The starting design is an antibody Fv set against a bacterial antitoxin, an addiction module antidote protein of the HigA family.

Target: MPMKNSPHPGGFVLRQCIQPLGLTITDAAAALGVTRTTLSELVNEKRGVSPEMAVRLSKVFGGSAETWLVQQAHYDLAQVQADRIKLKRLVLTERQGD

Starting design: VH: QVQLQESGPGLVKPSETLSLTCTVSGGSITIRGYYWGWIRQPPGKGLEWIGSITSGKFTNYNPSLKSRVTISVDTSKNQFSLKMNSMTAADTAVYYCARGSRFGENGKFNPFNGNFDYWGQGTLVTVSS VL: QSALTQPPSVSGAPGQRVAISCTGSSAIVVFGVGMHWYQQLPRTAPKLLIYGGSNRPSGVPDRFSGSQSGTSASLVITGLQPEDEADYFCQSIDIIGEAAVFGTGTKVTVL

Modelled complex:
């Protein structure tokens, strides 16, 4: 079940990694091995966490790469307006006695 | 060794504002990787996180309380404070301050391991006429 | 908003083993999010007992152990002693609110 109001992982990086460690965006980007622009786009929520970024975040700030990717997946699912997708479940009939 | 001590009134009238201060000793409030939290416990009940603040003044609040809570920090006094507006009888509780830590195994930072490793003794706040 | 569910009470005789479960929704207990445990002796503040699923702070006896799998965690006390009679709370981070969330609490009674 998708989580309503899941925060963007980029905002989480800013609030839970960068700010608590007293880092500038420039210093954090250098530690992650990315451009300042790339990190700025992530923390301003203009860019998602890719698998490569998840590995970088894990190596620098901790947590598993999988945890970072799961955060991104929860955010992405929360952006889907599920009630606007009107579909019916396929009715699979179990084979009778043959 | 880090120690925390709550101070403030034990009695607050309904609709008024609670104001508590936590004094940190044996360590600096500015140490990186830590956060400073308020947690409350109504008599005979469980623990409820109210909110947290870093020495850089970044706050994080319990969504159910956010509209009436303000947490602040004064690094020059090595203190952080709680204000809670519009107090009611339901807000009667023991209020704890605590040091939050994001450090995990081997002392390495991990933002998913937020915990509270040092607690004040707590102060009972009663909301009564 | 979010809750971590614990049994209200468990009991055991001295020397026995007791286990306390802590279960959250997938929103709270996401893969890789740490679960922590606190002991609260009567009329005292909580004390960190286990952090990051299984780590013991200095001074916590090794008869206390923690584990974490999926959306749940467990605190185990072996060699139960009378002084272990206390309330025990789990705690984790709710990703949605970026909030600390405590479990409902378990009273351990030593018979």
């Amino acid at each position: 079940m998708p989580m309503k109001n899941s925060p963007h992982p980029g905002g989480f990086v800013l609030r839970q990694c960068i700010q608590p460690l007293g880092l500038t965006i420039t210093d954090a980007a250098a530690a992650l091995g990315v451009t300042r622009t790339t990190l700025s786009e992530l923390v301003n929520e203009k860019r998602g966490v890719s698998p490569e970024m998840a590995v970088r975040l894990s190596k620098v700030f901790g947590g598993s790469a999988e945890t970072w990717l799961v955060q991104q997946a929860h955010y992405d699912l929360a952006q889907v307006q599920a009630d606007r997708i009107k579909l019916k479940r396929l009715v699979l009939t179990e084979r009778q006695g043959d | 060794q880090v120690q925390l001590q709550e101070s403030g009134p034990g009695l607050v009238k309904p609709s008024e504002t609670l104001s508590l201060t936590c004094t940190v000793s044996g360590g600096s409030i500015t140490i990186r990787g830590y956060y400073w939290g308020w947690i409350r416990q109504p008599p005979g009940k469980g623990l409820e996180w109210i909110g947290s603040i870093t020495s850089g003044k970044f706050t994080n609040y319990n969504p159910s309380l956010k509209s009436r809570v303000t947490i602040s920090v004064d690094t020059s006094k090595n203190q952080f404070s709680l204000k809670m507006n519009s107090m009611t009888a339901a807000d009667t509780a023991v209020y704890y301050c605590a040091r939050g830590s994001r450090f995990g195994e081997n002392g390495k930072f991990n933002p998913f391991n937020g915990n509270f490793d040092y607690w004040g003794q707590g102060t009972l706040v009663t909301v009564s006429s | 908003q979010s809750a971590l569910t614990q049994p209200p009470s468990v009991s055991g005789a001295p020397g026995q083993r007791v286990a306390i479960s802590c279960t959250g929704s997938s929103a709270i207990v996401v893969f890789g999010v740490g679960m922590h445990w606190y002991q609260q002796l009567p009329r005292t503040a909580p004390k960190l007992l286990i952090y990051g699923g299984s780590n013991r702070p200095s001074g916590v006896p090794d008869r206390f152990s923690g584990s974490q799998s999926g959306t749940s965690a467990s605190l185990v006390i072996t060699g139960l002693q009378p002084e272990d009679e206390a309330d025990y709370f789990c705690q984790s981070i709710d990703i949605i609110g970026e909030a600390a969330v405590f479990g409902t609490g378990t009273k351990v009674t030593v018979l």

H: and L: mark the binder's heavy and light chains, target residues have no prefix, and numbering runs sequentially along each chain. All structures and outcomes here are computational predictions rather than measurements.

CDR-H3 sits in the middle of the interface, with H:Pro111 and H:Phe112 against Phe12 and Trp68, and H:Phe109 against Cys17, Leu21 and Phe61. H:Arg102 and L:Glu98 hydrogen-bond to Gln16, and L:Glu98 also forms a salt bridge with Arg15. CDR-L1 lies along the helical stretch from Glu66 to His74. Each candidate is compared with the reference, the best design so far.

Problem: Is predicted binding lower or higher after H:Phe112Lys and L:Glu98Tyr?

Solution: Much lower. In CDR-H3, lysine keeps Phe12 and Trp68 but loses the ring's contacts with Gly63, Thr67 and Gln71. In CDR-L3, tyrosine rests against Arg15 and Gln16 without the salt bridge or hydrogen bond. Either a charge in a greasy patch or the lost polar pairing could be responsible.

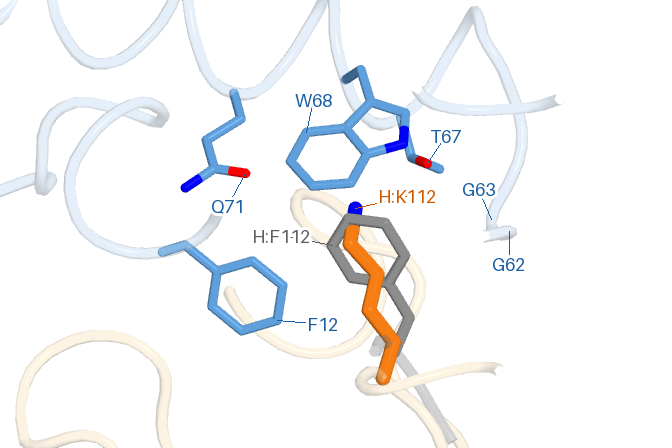
H:Phe112Lys near Phe12, Thr67 and Trp68, with the old side chain gray, the new one orange and the target's residues blue. Only one of the repeated predictions is pictured each time, with dashes for its possible hydrogen bonds; the text goes by what most predictions agree on, which may be fewer bonds.

Problem: Say whether H:Phe58Leu with L:Phe31Trp raises predicted binding.

Solution: It doesn't; binding is flat. In CDR-H2, leucine only grazes Gln19, where the ring used to rest. Tryptophan in CDR-L1 keeps Glu66 but drops the backbone hydrogen bond to Thr67. Neither phenylalanine seems essential.

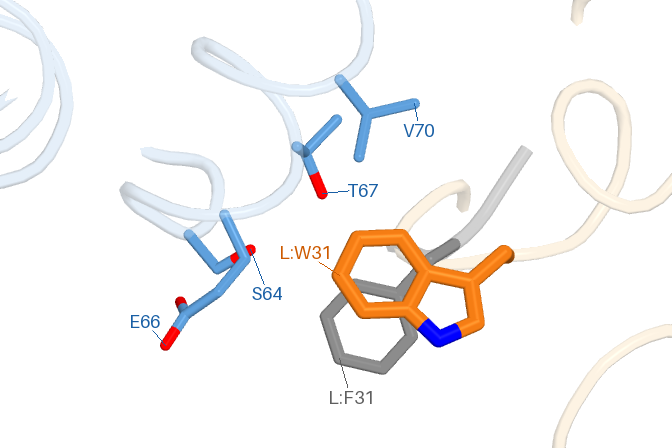
L:Phe31Trp beside Glu66, Thr67 and Val70.

Problem: Is the H:Phe58Leu, H:Arg102Ile candidate modelled as a poorer binder than the reference?

Solution: Yes, a poorer binder. Leucine now lies against Arg15 and Pro20, while isoleucine in CDR-H3 cannot make arginine's hydrogen bond to Gln16 and hardly reaches Pro20. Since the leucine was tolerated before, losing the arginine is the likelier cause.

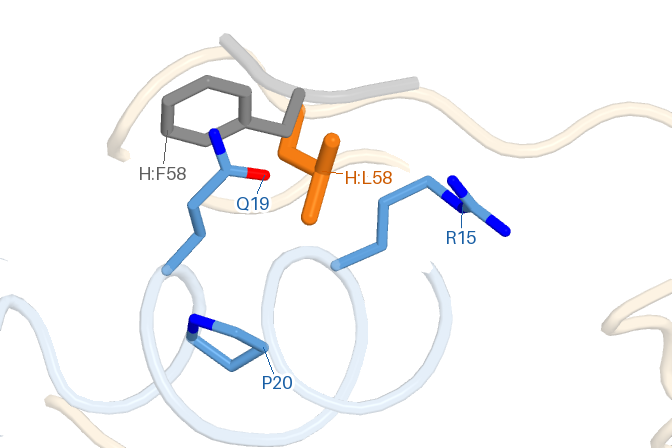
H:Phe58Leu beside Arg15, Gln19 and Pro20.

Problem: How would you describe the predicted impact of H:Asn110Asp, L:Val33Trp, L:Ile95Leu and L:Glu98Leu on binding?

Solution: Strongly negative, most likely. The tryptophan finds Phe12, L:Leu95 trades Gln71 for His74, and the aspartate stays marginal, like the asparagine before it. L:Leu98 touches Arg15 and Gln16 but can bond with neither. Extra nonpolar contact apparently fails to compensate, though no swap can be blamed alone.

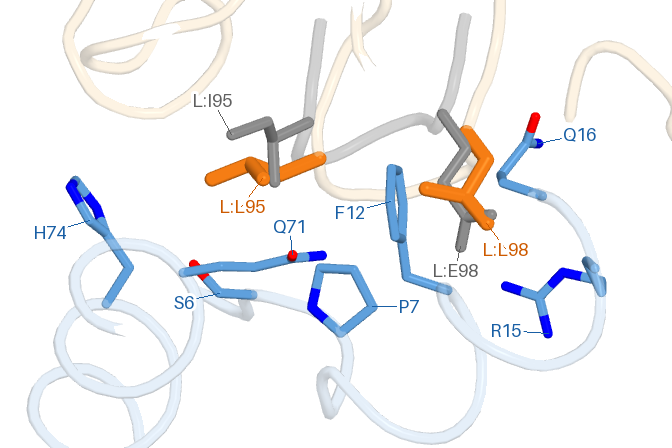
L:Glu98Leu and L:Ile95Leu among Phe12, Arg15, Gln16, Gln71 and His74.

Problem: Might H:Phe112Leu, L:Gly32Arg, L:Ile95Leu and L:Glu98Asp make this a weaker binder in the model?

Solution: Yes, a far weaker one. The candidate has no reliably predicted placement, so its contacts can't explain the result. The swaps do remove the ring beside Trp68, shorten the acid that reached Arg15, and add a bulky charge near Thr67.

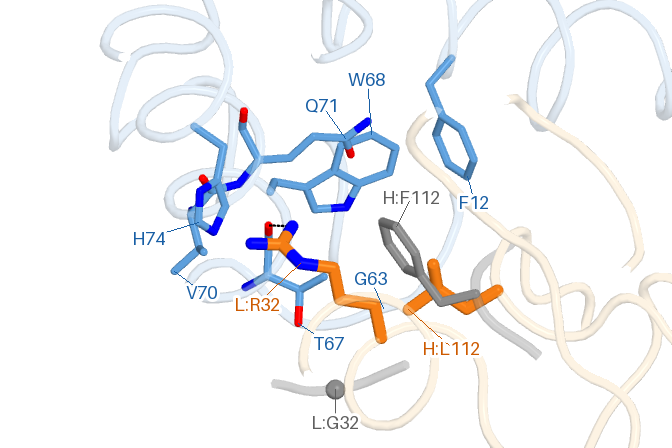
H:Phe112Leu and L:Gly32Arg with Phe12, Thr67, Trp68 and Val70.

Problem: Is H:Gly56Val with L:Ile95Met bad news for predicted binding?

Solution: No, good news: it rises. Valine gives CDR-H2 a contact with Gly22 that glycine lacked, and flexible methionine reaches Phe12, where isoleucine met Gln71. H:Thr54 and H:Phe58 also settle against Pro20, although CDR-H3 sheds some contacts. Better nonpolar fit at both sites may explain the gain. Both swaps enter the reference.

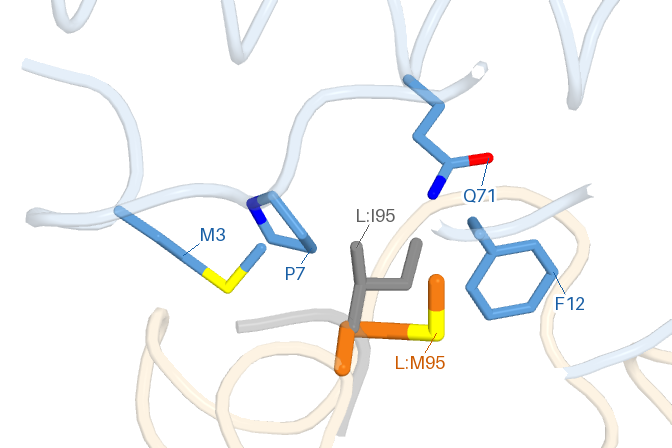
L:Ile95Met among Met3, Pro7, Phe12 and Gln71.

Problem: Is computed binding lower or higher after H:Arg32Gln, H:Phe58Thr, H:Asn60Lys and H:Phe109Asp?

Solution: Lower. Threonine bonds to the Gln19 backbone and lysine meets Gln16. However, CDR-H1 loses its arginine's hydrogen bond to the Leu21 backbone, aspartate gives up the ring's hold on Leu21 and Phe61, and H:Arg102 lets go of Gln16. Those losses plausibly outweigh the gains.

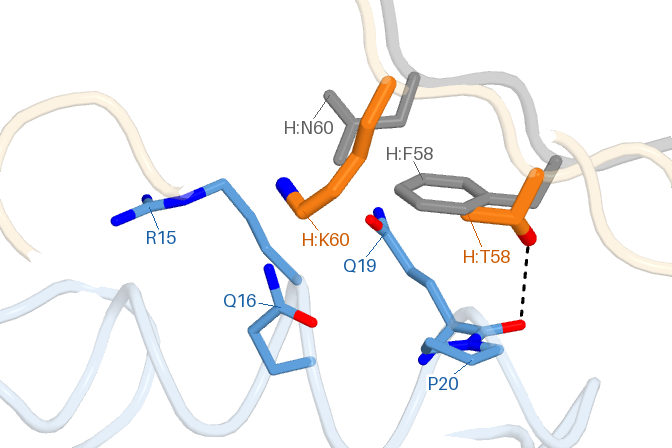
H:Phe58Thr and H:Asn60Lys along Arg15, Gln16, Gln19 and Pro20.

Problem: Say whether L:Phe31Leu with L:Ile96Val raises modelled binding.

Solution: It doesn't; binding stays level. Leucine exchanges the ring's contacts with Glu66, Thr67 and Val70 for a backbone hydrogen bond to Thr67. The shorter valine draws back from Met3 and Asn5. These side-chain contacts seem to count for little.

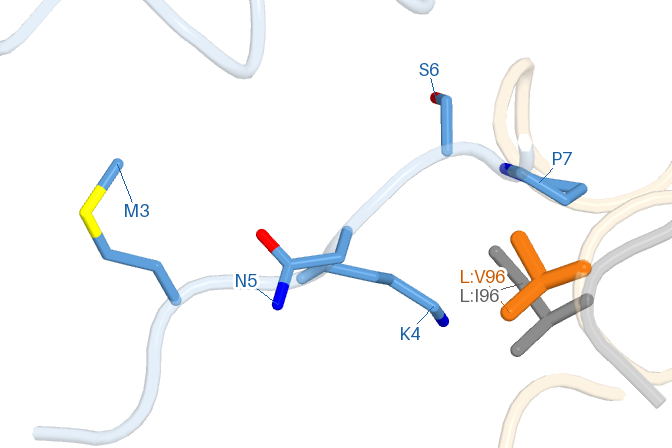
L:Ile96Val beside the target's Met3 to Pro7 loop.

Problem: Is the candidate with H:Phe109Glu, H:Asn110Ile, H:Phe112Gly and L:Ala27Gly predicted to bind more poorly than the reference?

Solution: Yes, far more poorly. Glycine vacates the patch around Phe12 and Trp68, glutamate loses Leu21, and the other swapped positions remain marginal. The binder shifts, and L:Phe31 moves onto Phe12 and Trp68. Stripping both rings from CDR-H3 probably removes its anchor.

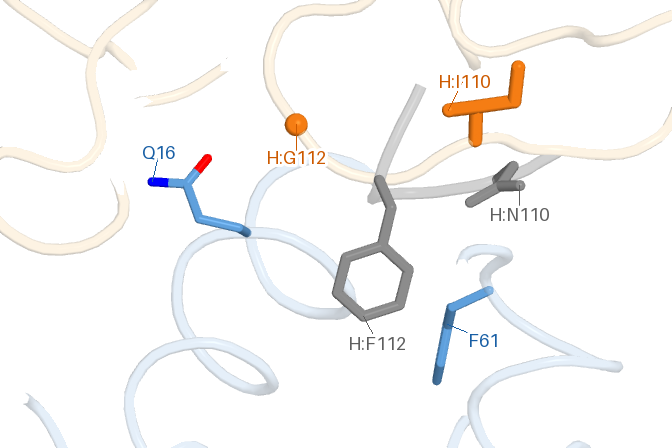
H:Phe112Gly and H:Asn110Ile near Gln16 and Phe61, with the old binder laid onto the new pose.

Problem: How would you describe the computed impact of L:Val30Ile and L:Ile96Val on binding?

Solution: Positive, most likely. Isoleucine in CDR-L1 keeps Met3 and His74 and adds Val70 and Gln71, while L:Val96 holds the same partners as before. The extra carbon at L:30 probably fills space along the helix, though it isn't tested alone. Both swaps join the reference.

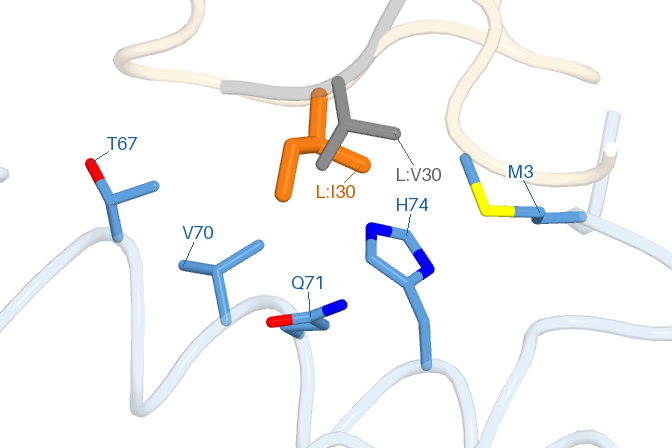
L:Val30Ile against Met3, Val70, Gln71 and His74.

Problem: Would H:Phe58Tyr, H:Phe109Thr, L:Ile28Leu and L:Phe31Tyr be expected to weaken binding?

Solution: Not weaker, just equivalent. H:Tyr58 keeps the ring's contacts and adds hydrogen bonds to Gln19 and the Arg15 backbone, while threonine loses Leu21. The light-chain swaps change little. Gain and loss may cancel, or both may be small; either way, H:109 can do without a ring here.

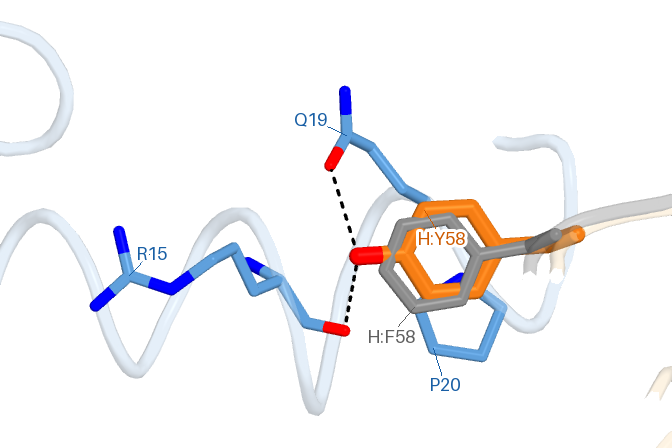
H:Phe58Tyr against Arg15, Gln19 and Pro20.

Problem: Is H:Phe58Tyr with H:Phe109Tyr bad news for modelled binding?

Solution: No, it's neutral news. H:Tyr58 makes the same added bonds, and H:Tyr109 keeps Leu21 while bonding to the Gln16 backbone. New hydrogen bonds may only repay the cost of pulling polar groups out of water.

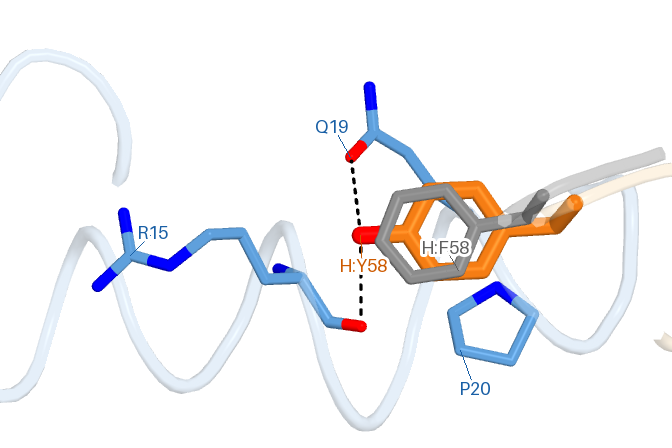
H:Phe58Tyr with Arg15, Gln19 and Pro20 alongside.

Problem: Is predicted binding lower or higher after H:Phe58Tyr and H:Asn60Leu?

Solution: Neither; essentially the same. Tyrosine again bonds to the Arg15 backbone, and leucine only skims Gln16, as asparagine did. Elsewhere, H:Tyr35 gains Pro20 and H:Arg102 loses its bond to the Gln16 backbone. H:60 appears too peripheral for a nonpolar side chain to help.

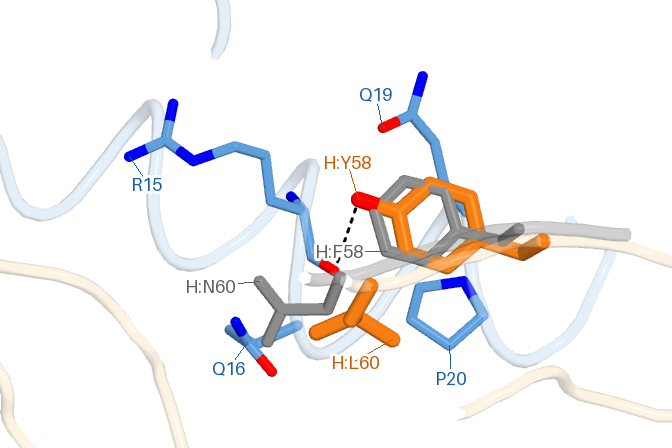
H:Phe58Tyr and H:Asn60Leu near Arg15, Gln16, Gln19 and Pro20.

Problem: Say whether H:Phe58Tyr, H:Glu105Pro, H:Phe109Tyr and L:Ile93Leu together raise predicted binding.

Solution: They do. The tyrosines bond to the backbones of Arg15 and Gln16, but that pair was neutral by itself, which points to the other two swaps. Leucine in CDR-L3 reaches Phe12, which isoleucine did not. Proline, like the glutamate it replaces, has no lasting target contact, though it might stiffen CDR-H3. All four enter the reference.

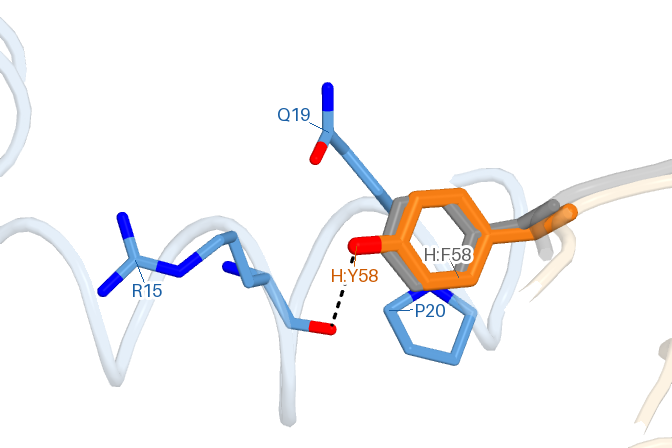
H:Phe58Tyr next to Arg15, Gln19 and Pro20.

Problem: Is the candidate with H:Arg102His, H:Phe112Ile, L:Ile30Thr and L:Leu93Glu a poorer predicted binder than the reference?

Solution: Yes, much poorer. Histidine loses the bonds to Gln16, and isoleucine keeps Phe12 and Trp68 but not Gly63 or Thr67. Threonine comes away from Met3 and the Val70 helix, and glutamate only brushes Phe12. Shorter or more polar side chains thin the interface in several places, so the cost is probably shared.

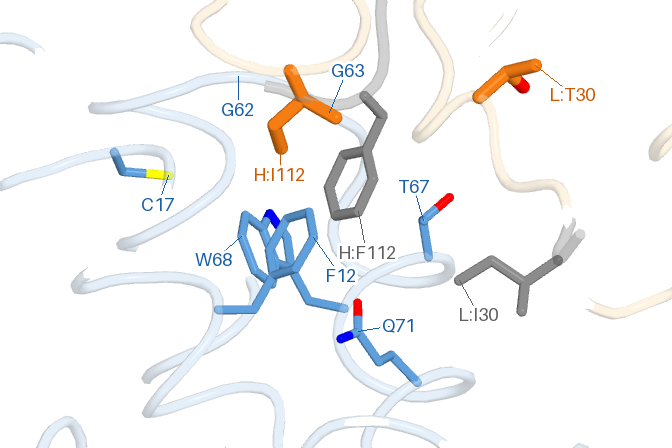
H:Phe112Ile and L:Ile30Thr near Phe12, Thr67, Trp68 and Gln71.

Problem: How would you describe the modelled impact of H:Asn60Arg, H:Tyr109Trp, L:Ile30Phe and L:Glu98Gln on binding?

Solution: Negligible, most likely. Arginine brings a like charge near Arg15, tryptophan trades the Gln16 backbone bond for contact with Cys17, and phenylalanine keeps the helix contacts but loses Met3. Glutamine gives up the salt bridge yet still hydrogen-bonds to Gln16. That suggests reach and hydrogen bonding matter more than charge at L:98.

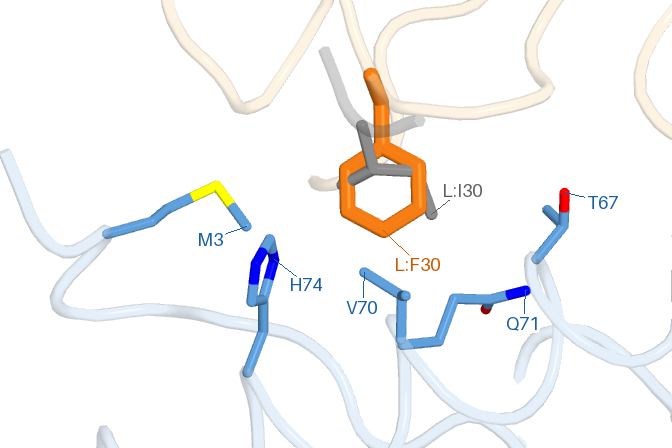
L:Ile30Phe near Met3, Val70, Gln71 and His74.

Problem: Might H:Arg102Ala and L:Ala27Leu make this a weaker binder in the prediction?

Solution: Yes, a weaker binder. Leucine in CDR-L1 gains Met3 and His74, though L:Ile30 loses Met3. Alanine cannot replace arginine's bonds to the side chain and backbone of Gln16, which is the likelier cost.

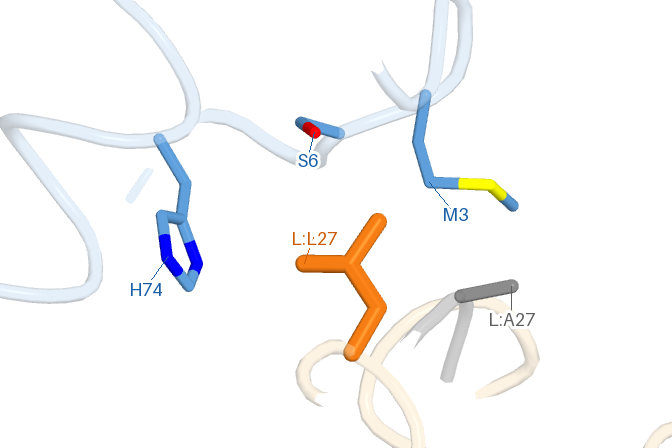
L:Ala27Leu near Met3, Ser6 and His74, with the old binder laid onto the new pose.

The best design overall carries H:Gly56Val, H:Phe58Tyr, H:Glu105Pro, H:Phe109Tyr, L:Val30Ile, L:Ile93Leu, L:Ile95Met and L:Ile96Val. It is predicted to bind far better than the start, with a confidently modelled interface.

Final design: VH: QVQLQESGPGLVKPSETLSLTCTVSGGSITIRGYYWGWIRQPPGKGLEWIGSITSVKYTNYNPSLKSRVTISVDTSKNQFSLKMNSMTAADTAVYYCARGSRFGPNGKYNPFNGNFDYWGQGTLVTVSS VL: QSALTQPPSVSGAPGQRVAISCTGSSAIVIFGVGMHWYQQLPRTAPKLLIYGGSNRPSGVPDRFSGSQSGTSASLVITGLQPEDEADYFCQSLDMVGEAAVFGTGTKVTVL

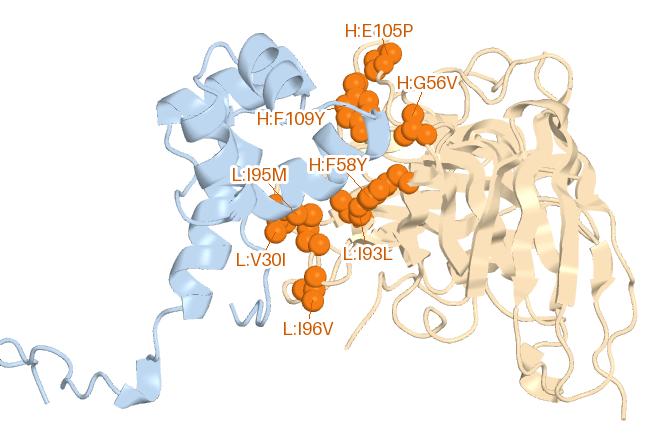
The whole final complex, with the target pale blue, the binder pale orange and side chains that differ from the start as orange spheres.

What does this target want? The predictions favor a nonpolar core around Phe12 and Trp68, covered by H:Pro111 and H:Phe112, with L:Leu93 and L:Met95 closing in on Phe12. Every candidate that replaces H:Phe112 fares far worse, though always with other swaps aboard.

Beside that core, they favor long hydrogen-bonding side chains facing Gln16: arginine at H:102, and glutamate or glutamine at L:98. At the edges, they favor valine at H:56 against Gly22 and a sizeable nonpolar residue at L:30 along Val70, Gln71 and His74. H:58 and L:31 are forgiving, and H:109 accepts aromatics or threonine.

The things to avoid, on these predictions, are losing the ring at H:112, cutting the bonds to Gln16, and putting acids at H:109 or L:93, which appear only in poorer candidates. Extra hydroxyls at H:58 and H:109 bring no predicted gain on their own.